The target is a bacterial dinitrogenase iron-molybdenum cofactor biosynthesis domain-containing protein.

Target sequence: MKVAITSKGKTINAEIETRFSRCPFFVIVDTETGDSQAFENPGAPAKDAACMNTVKFLTDRGVKVVITGNVGHNAFVTIQDTPIRIYLGAKGTVRDALEDFEKRKLSRAKEPSVGFMEGLRKK

Starting minibinder sequence: LSEAERREMRRLFRRYRREFLRLMDAMDEENPEEILAALLQNPDVRRMYRFYRRHPREMNRLFREMMEQQ

In silico complex, binder last:
Amino acid sequence: MKVAITSKGKTINAEIETRFSRCPFFVIVDTETGDSQAFENPGAPAKDAACMNTVKFLTDRGVKVVITGNVGHNAFVTIQDTPIRIYLGAKGTVRDALEDFEKRKLSRAKEPSVGFMEGLRKK
Amino acid sequence: LSEAERREMRRLFRRYRREFLRLMDAMDEENPEEILAALLQNPDVRRMYRFYRRHPREMNRLFREMMEQQ
């Protein structure tokens, strides 16, 4: 299966990026072959619709899992309608995050991890 | 959503596309208060936001479909 990790750089040794929608790169690993490839995230420079561009990029490439630090409310809603599973709490390098995922040390997102909507629940 | 509500949301999204897409991006920010306050001063944008809060998946799906069409 294909696993995408939000990254500040183009290699498995790069530091992870904690933002999902505007991360500069995705490192995509095929867990069946061990191959990895880095991609620039088209959502990162977007003036608007960053999340939708990011999610479309990932689904077009057959990604099934995302590993990242945090996910916002709109991103979480958008991903719920896709086959992608998103895991939070990544830290260190892309390699570290992938190892933590494989060892089942990361939690699957069940709700947004950025809570701005709580302050705007009224109207 | 009813068919009438879907037509209304499509019409509003066509008119306020940029504003609402910025609002959706702001929902992913940690401190979005100023941007949201400004955007929600427009009563039509505020109405779209209320429908999104009540029906987040259906509204998200609707807007994604409209973005793919042109």
């Amino acid at each position: 299966m294909k696993v995408a990790i939000t990254s500040k750089g183009k290699t498995i040794n790069a530091e992870i990026e904690t933002r999902f929608s505007r991360c500069p790169f995705f490192v995509i690993v095929d867990t069946e072959t061990g191959d990895s490839q880095a991609f620039e995230n088209p959502g990162a420079p977007a003036k608007d619709a960053a999340c939708m561009n990011t999610v479309k990029f990932l689904t077009d490439r057959g990604v099934k899992v995302v590993i990242t630090g945090n996910v916002g409310h709109n991103a979480f809603v958008t991903i719920q309608d896709t086959p992608i599973r998103i895991y939070l709490g990544a830290k260190g390098t892309v390699r570290d995050a992938l190892e933590d995922f494989e060892k089942r040390k990361l939690s699957r997102a069940k709700e947004p991890s950025v809570g701005f909507m709580e302050g705007l629940r009224k109207k | 959503l009813s068919e009438a509500e879907r037509r209304e949301m499509r019409r509003l999204f066509r008119r306020y596309r940029r504003e609402f897409l910025r609002l959706m991006d702001a929902m992913d920010e940690e401190n979005p208060e100023e941007i949201l306050a400004a955007l929600l001063q427009n009563p039509d944008v505020r109405r779209m936001y209320r429908f999104y809060r009540r029906h987040p998946r259906e509204m998200n799906r609707l807007f994604r479909e409209m973005m793919e069409q042109q």

Every structure and every change in binding described here is a computed prediction, not a measurement.

## Candidate 1: L36V

Does the binder gain or lose affinity with the substitution L36V, in helix 2?

Prediction: Neither; affinity is about the same. Leucine rests against target F116 and L120, while the shorter valine reaches only F116, apparently at little cost. The starting design remains the parent sequence, the best design so far on which each candidate is built.

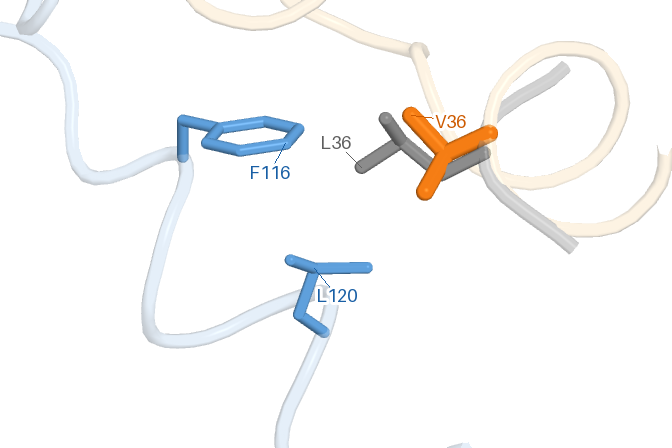
L36V beside target F116 and L120, with the old side chain gray, the new one orange and target residues blue. The close-ups each come from a single predicted structure, whose polar contacts are dashed; the text counts only contacts that most of the models share.

## Candidate 2: P56D

How would P56D, in helix 4, change the interaction with the target?

Prediction: It would strengthen it. Aspartate keeps proline's contact with target V77 and adds a hydrogen bond to target H73, which plausibly explains the gain. Elsewhere, binder R18 gains a salt bridge to target D48, and binder R57 leaves target Q80. P56D joins the parent sequence.

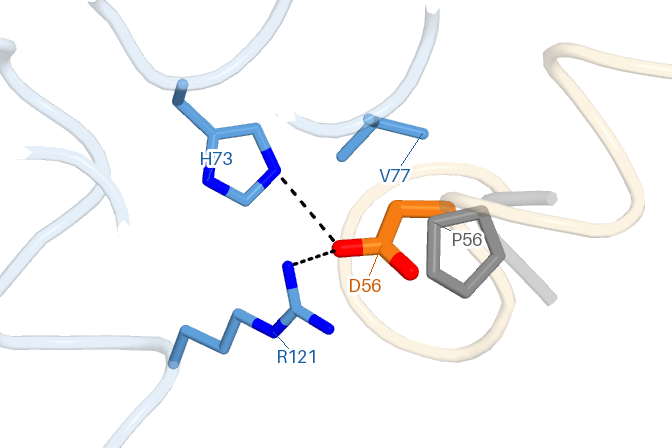
P56D with target H73, V77 and R121.

## Candidate 3: R61H

True or false: with R61H, in helix 4, the binder no longer binds as well as the parent sequence.

Prediction: False; it binds about as well. Histidine replaces the salt bridge to target D81 with a hydrogen bond and packing, which seem to be enough. R61 stays.

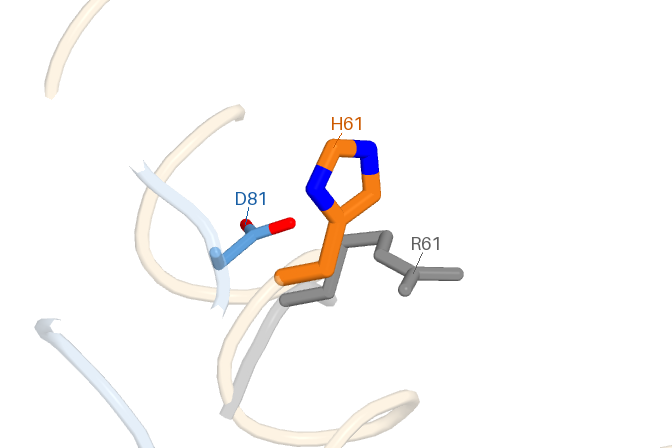
R61H beside target D81.

## Candidate 4: D25N

How does D25N, in helix 1, alter the interaction?

Prediction: The interaction is diminished. Aspartate forms a salt bridge with target R22 and hydrogen bonds to the target backbone at A49, A50 and C51. Neutral asparagine bonds instead to the backbone of target K47 and D48. The two side chains are similar in size, so charge probably matters here. D25 stays.

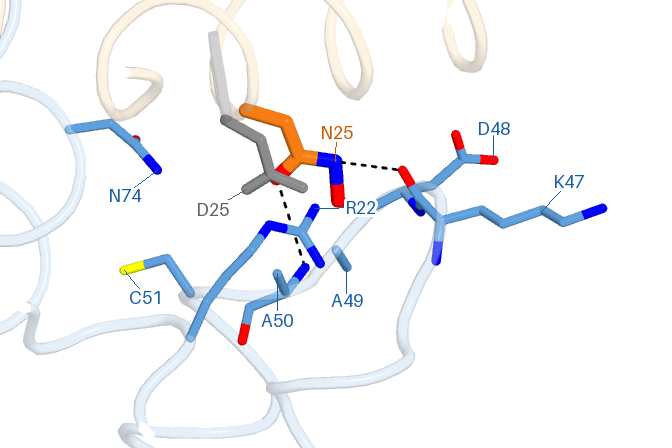
D25N with target R22 and the stretch from K47 to C51.

## Candidate 5: D28L

Does D28L, in helix 1, reduce the binder's affinity?

Prediction: Yes, sharply. Aspartate hydrogen-bonds to the backbone of target H73, N74 and A75 at the start of a helix, a setting that suits a negative charge. Leucine's side chain cannot make those bonds, which may be why the candidate cannot be placed reliably on the target. D28 stays.

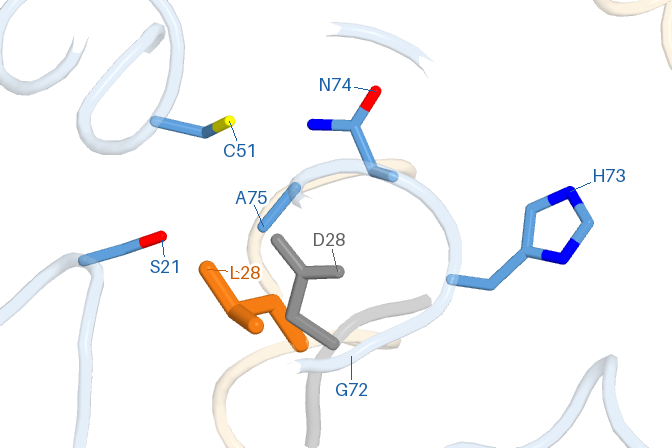
D28L overlaid on the parent's pose, near target G72, H73, N74 and A75.

## Candidate 6: Y52L+R61L

Could Y52L+R61L give the binder a tighter hold?

Prediction: No, a much looser one. In the parent sequence, Y52 in helix 3 touches target H73 and hydrogen-bonds to target N74, while R61 pairs with target D81. Leucines offer neither polar interaction, but the new pose is uncertain and the two effects cannot be separated. Neither is kept.

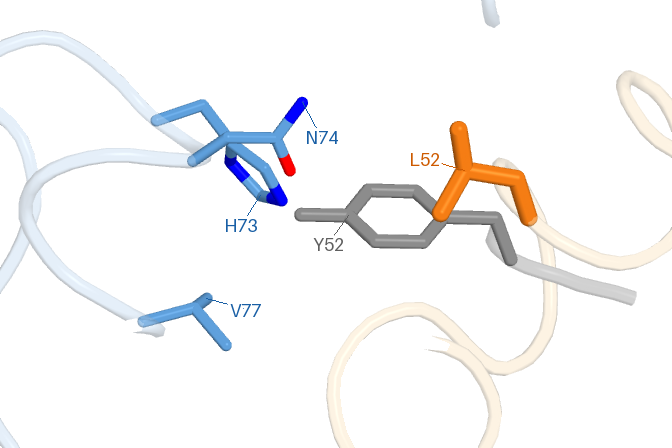
Y52L with target H73, N74 and V77.

## Candidate 7: D56P+N60A

Does the binder gain or lose affinity with D56P+N60A, both in helix 4?

Prediction: It loses affinity. Restoring proline removes the group that bonds to target H73. Alanine lacks asparagine's means of bonding to target N74 and T78, and offers less surface to target V77. Either could contribute, and no dependable pose settles the matter. Both are dropped.

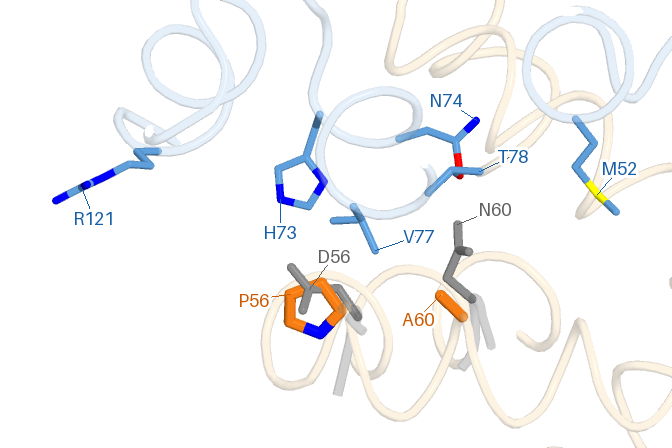
D56P+N60A with target H73, N74, V77 and T78.

## Candidate 8: R57D

How would R57D, in helix 4, change the interaction?

Prediction: It would weaken it greatly. Arginine forms a salt bridge with target D81, so reversing its charge probably turns attraction into repulsion, although the new arrangement is unresolved. R57 stays.

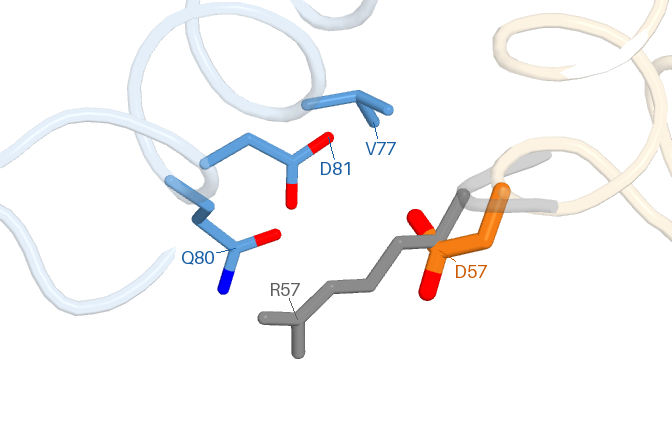
R57D with target V77, Q80 and D81.

## Candidate 9: H55S

True or false: with H55S, the binder no longer binds as well as the parent sequence.

Prediction: False; binding is comparable. Neither side chain at this loop position keeps in touch with the target. The salt bridge between binder R18 and target D48 disappears, suggesting that it adds little. The parent sequence is unchanged.

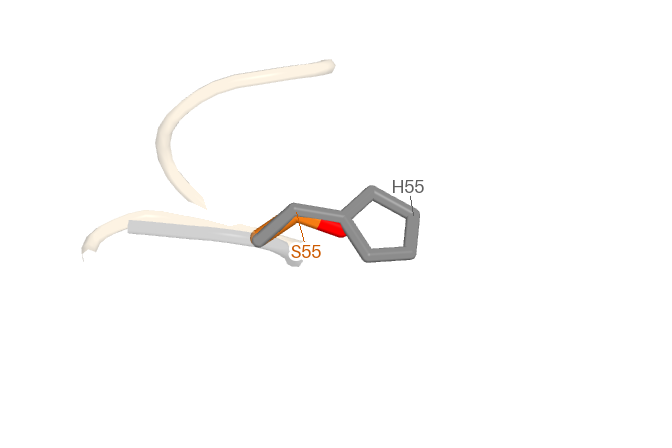
H55S, with no target residue near enough to show.

## Candidate 10: D28F+P32D

How does D28F+P32D alter the interaction?

Prediction: The interaction is greatly diminished. Phenylalanine cannot reproduce aspartate's bonds to the backbone of target H73, N74 and A75, and P32D puts a charge where helix 2 met target F116. No trustworthy pose emerges. The D28L result suggests that losing binder D28 could suffice, but the share of P32D is unknown. Both are dropped.

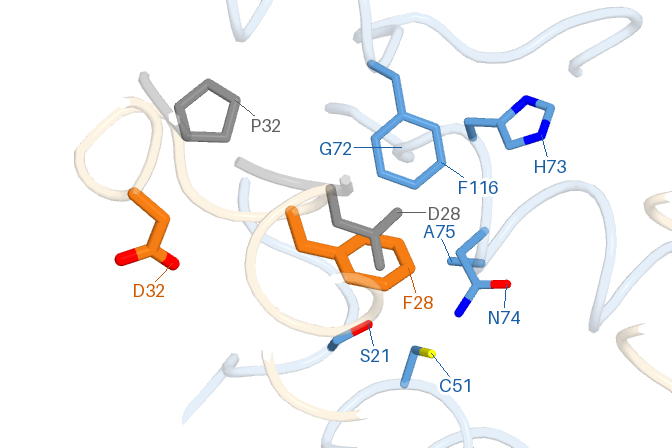
D28F+P32D with target H73, N74, A75 and F116.

## Candidate 11: R61E

Does R61E, in helix 4, reduce the binder's affinity?

Prediction: Yes, by a wide margin. An acid replaces the arginine that paired with target D81, and the binder's placement becomes uncertain. Since histidine is tolerated here, repulsion is a likelier cause than the missing salt bridge alone. R61 stays.

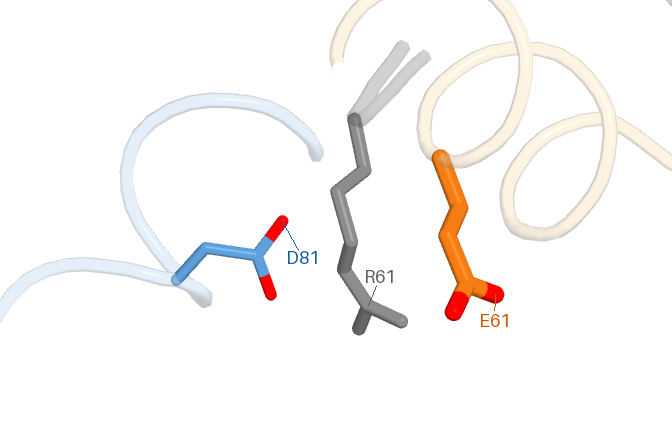
R61E beside target D81.

## Candidate 12: P32G+F63A

Could P32G+F63A give the binder a tighter hold?

Prediction: Yes, a tighter hold. Glycine gives up proline's contact with target F116, which binder E33 now meets, and binder E29 gains a salt bridge to target R22. In helix 4, alanine grazes target M52, where phenylalanine had no lasting target contact. Smaller residues may let the binder settle differently, though neither can be credited alone. Both join the parent sequence.

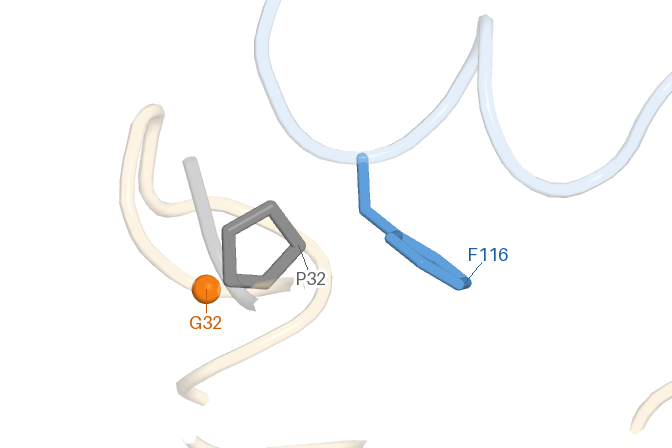
P32G beside target F116.

## Candidate 13: E29N+R64K

Does the binder gain or lose affinity with E29N+R64K?

Prediction: It loses affinity. Asparagine in the loop loses the salt bridge to target R22. Lysine in helix 4, though still positive, loses the bridge to target D81 and only brushes target M52. Binder D25 also sheds some contacts. Any of these losses could contribute, and neither substitution is kept.

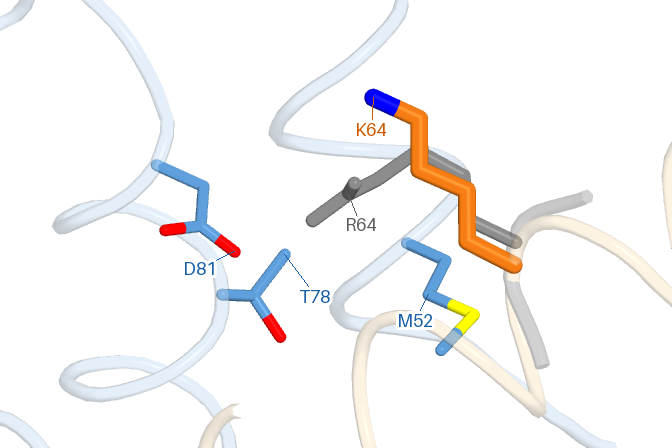
R64K with target M52, T78 and D81.

## Candidate 14: E33D+Y52A

How would E33D+Y52A, in helices 2 and 3, change the interaction?

Prediction: It would weaken it. Glutamate lies against target F116 and tyrosine against target H73, whereas their shorter replacements make no lasting contact. Binder L36 also loses target F116. Reduced packing is a likely cause, with each substitution's share unknown. Both are dropped.

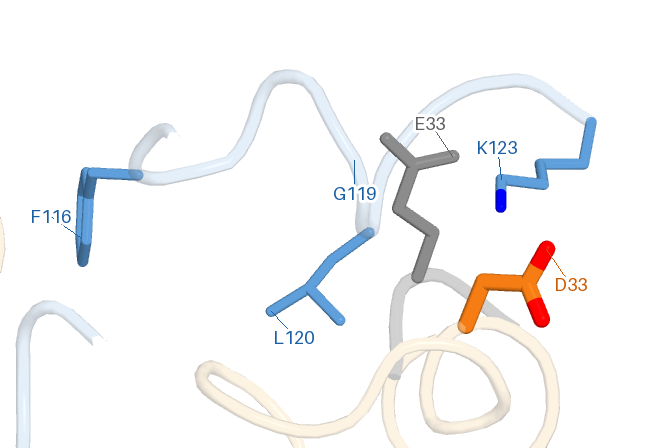
E33D with target F116, G119, L120 and K123.

## Candidate 15: N60V

True or false: with N60V, in helix 4, the binder no longer binds as well as the parent sequence.

Prediction: False; it binds better now. Valine gives up hydrogen bonds to target N74 and T78 but still nestles against target V77 and T78. A nonpolar side chain may suit this patch because it is cheaper to bury than an amide. Binder R57 also reaches target V77, and binder R64 bonds to the backbone of target T78. N60V is carried forward.

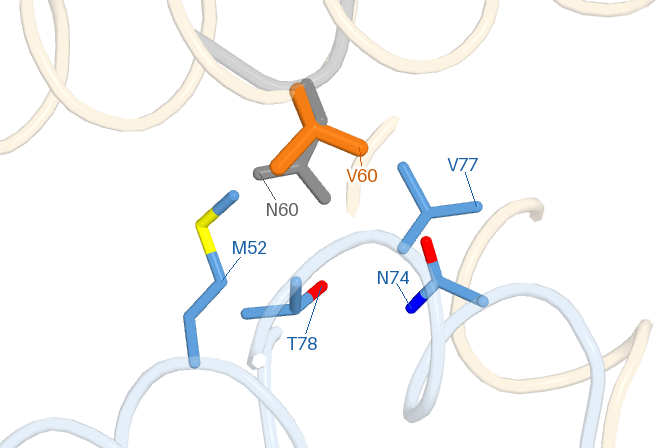
N60V with target M52, N74, V77 and T78.

## Candidate 16: E19Q+L36M

How does E19Q+L36M alter the interaction?

Prediction: The interaction is enhanced. Methionine in helix 2 lies against target L120, which leucine only skims in the parent sequence. Position 19 in helix 1 has no persistent contact before or after, and binder R22 now sits near the like-charged target R22. Better packing may help, but an effect of E19Q cannot be excluded. Both are carried forward.

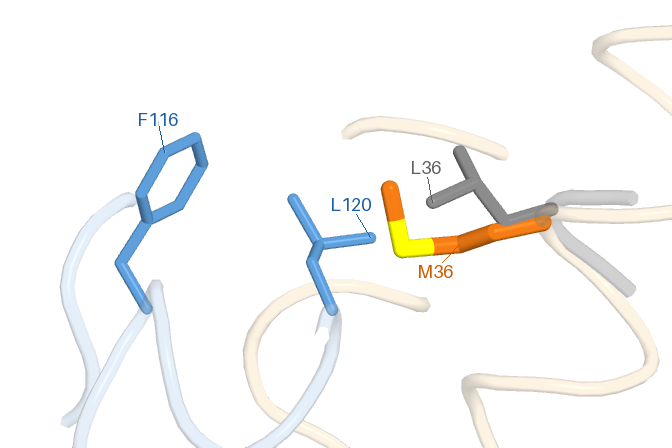
L36M with target F116 and L120.

## Candidate 17: A37R+H55N

Does A37R+H55N reduce the binder's affinity?

Prediction: No, it stays about level. Neither position, one in helix 2 and one in a loop, steadily engages the target before or after. Binder M36 loses target L120 without evident cost, a reason for caution in crediting that contact for the previous gain. The parent sequence is unchanged.

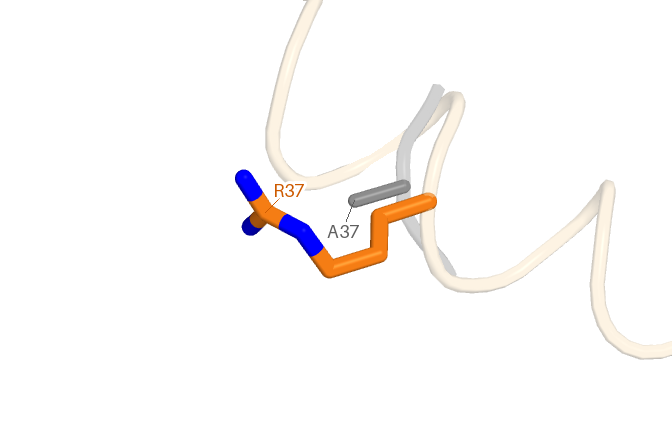
A37R, with no target residue near enough to show.

## Candidate 18: A63W

Could A63W, in helix 4, give the binder a tighter hold?

Prediction: No, a far looser one. Both side chains touch target M52. Some contacts appear elsewhere, but binder Y52 loses its hydrogen bond to target N74, and binder Y49 and M67 part from target F116 and A49, respectively. The bulky ring may shift how the binder sits, consistent with the earlier gain when F63A was among the substitutions. A63 stays.

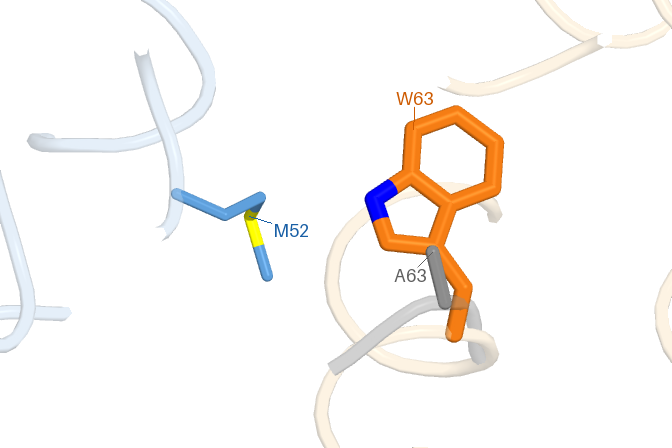
A63W beside target M52.

## Candidate 19: E34R+A37R

Does the binder gain or lose affinity with E34R+A37R, both in helix 2?

Prediction: Neither; affinity is roughly conserved. Position 34 still makes no regular contact. Binder R37 reaches target L120, which alanine did not, while binder Y49 loses target F116, perhaps an even trade. Neither substitution is kept.

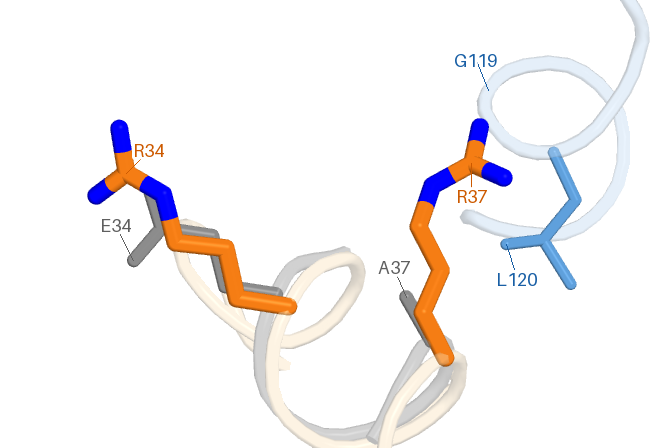
E34R+A37R with target G119 and L120.

## What the predictions favor

The best design is candidate 16, which carries E19Q+P32G+L36M+P56D+N60V+F63A. It is predicted to bind far better than the starting design, and its interface is modelled with confidence.

Final sequence: LSEAERREMRRLFRRYRRQFLRLMDAMDEENGEEIMAALLQNPDVRRMYRFYRRHDREMVRLAREMMEQQ

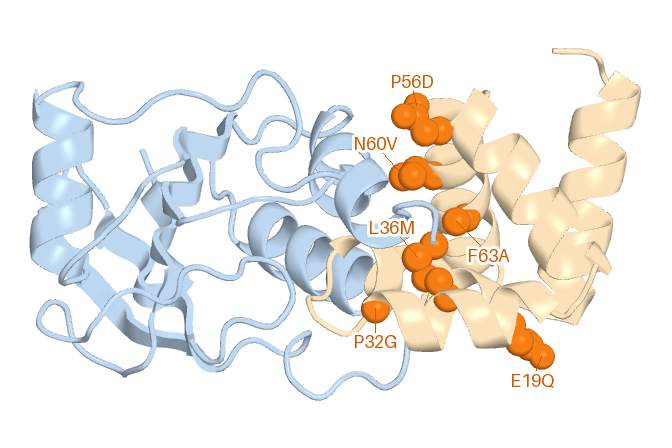
The final complex, with the target pale blue, the binder pale orange and side chains that differ from the start as orange spheres.

The predictions favor two aspartates on binder helix 1. D25 meets target R22 and the target backbone from A49 to C51, while D28 meets the target backbone from H73 to A75. Nearby, binder E29 also pairs with target R22, though its value is not tested alone.

On helix 4, they favor aspartate at 56 for target H73, a compact nonpolar valine at 60 for target M52, V77 and T78, and a small residue at 63. Target D81 is suited by arginines at binder positions 57 and 61, with histidine tolerated at 61. Evidence from paired substitutions more tentatively supports binder G32, M36, Y52 and R64. Binder positions 34, 37 and 55 accept the replacements tried with little predicted effect.

For predicted affinity, the things to avoid are neutralizing binder D25, putting a hydrophobic residue at 28, facing target D81 with an acid at 57 or 61, and crowding position 63 with a large ring.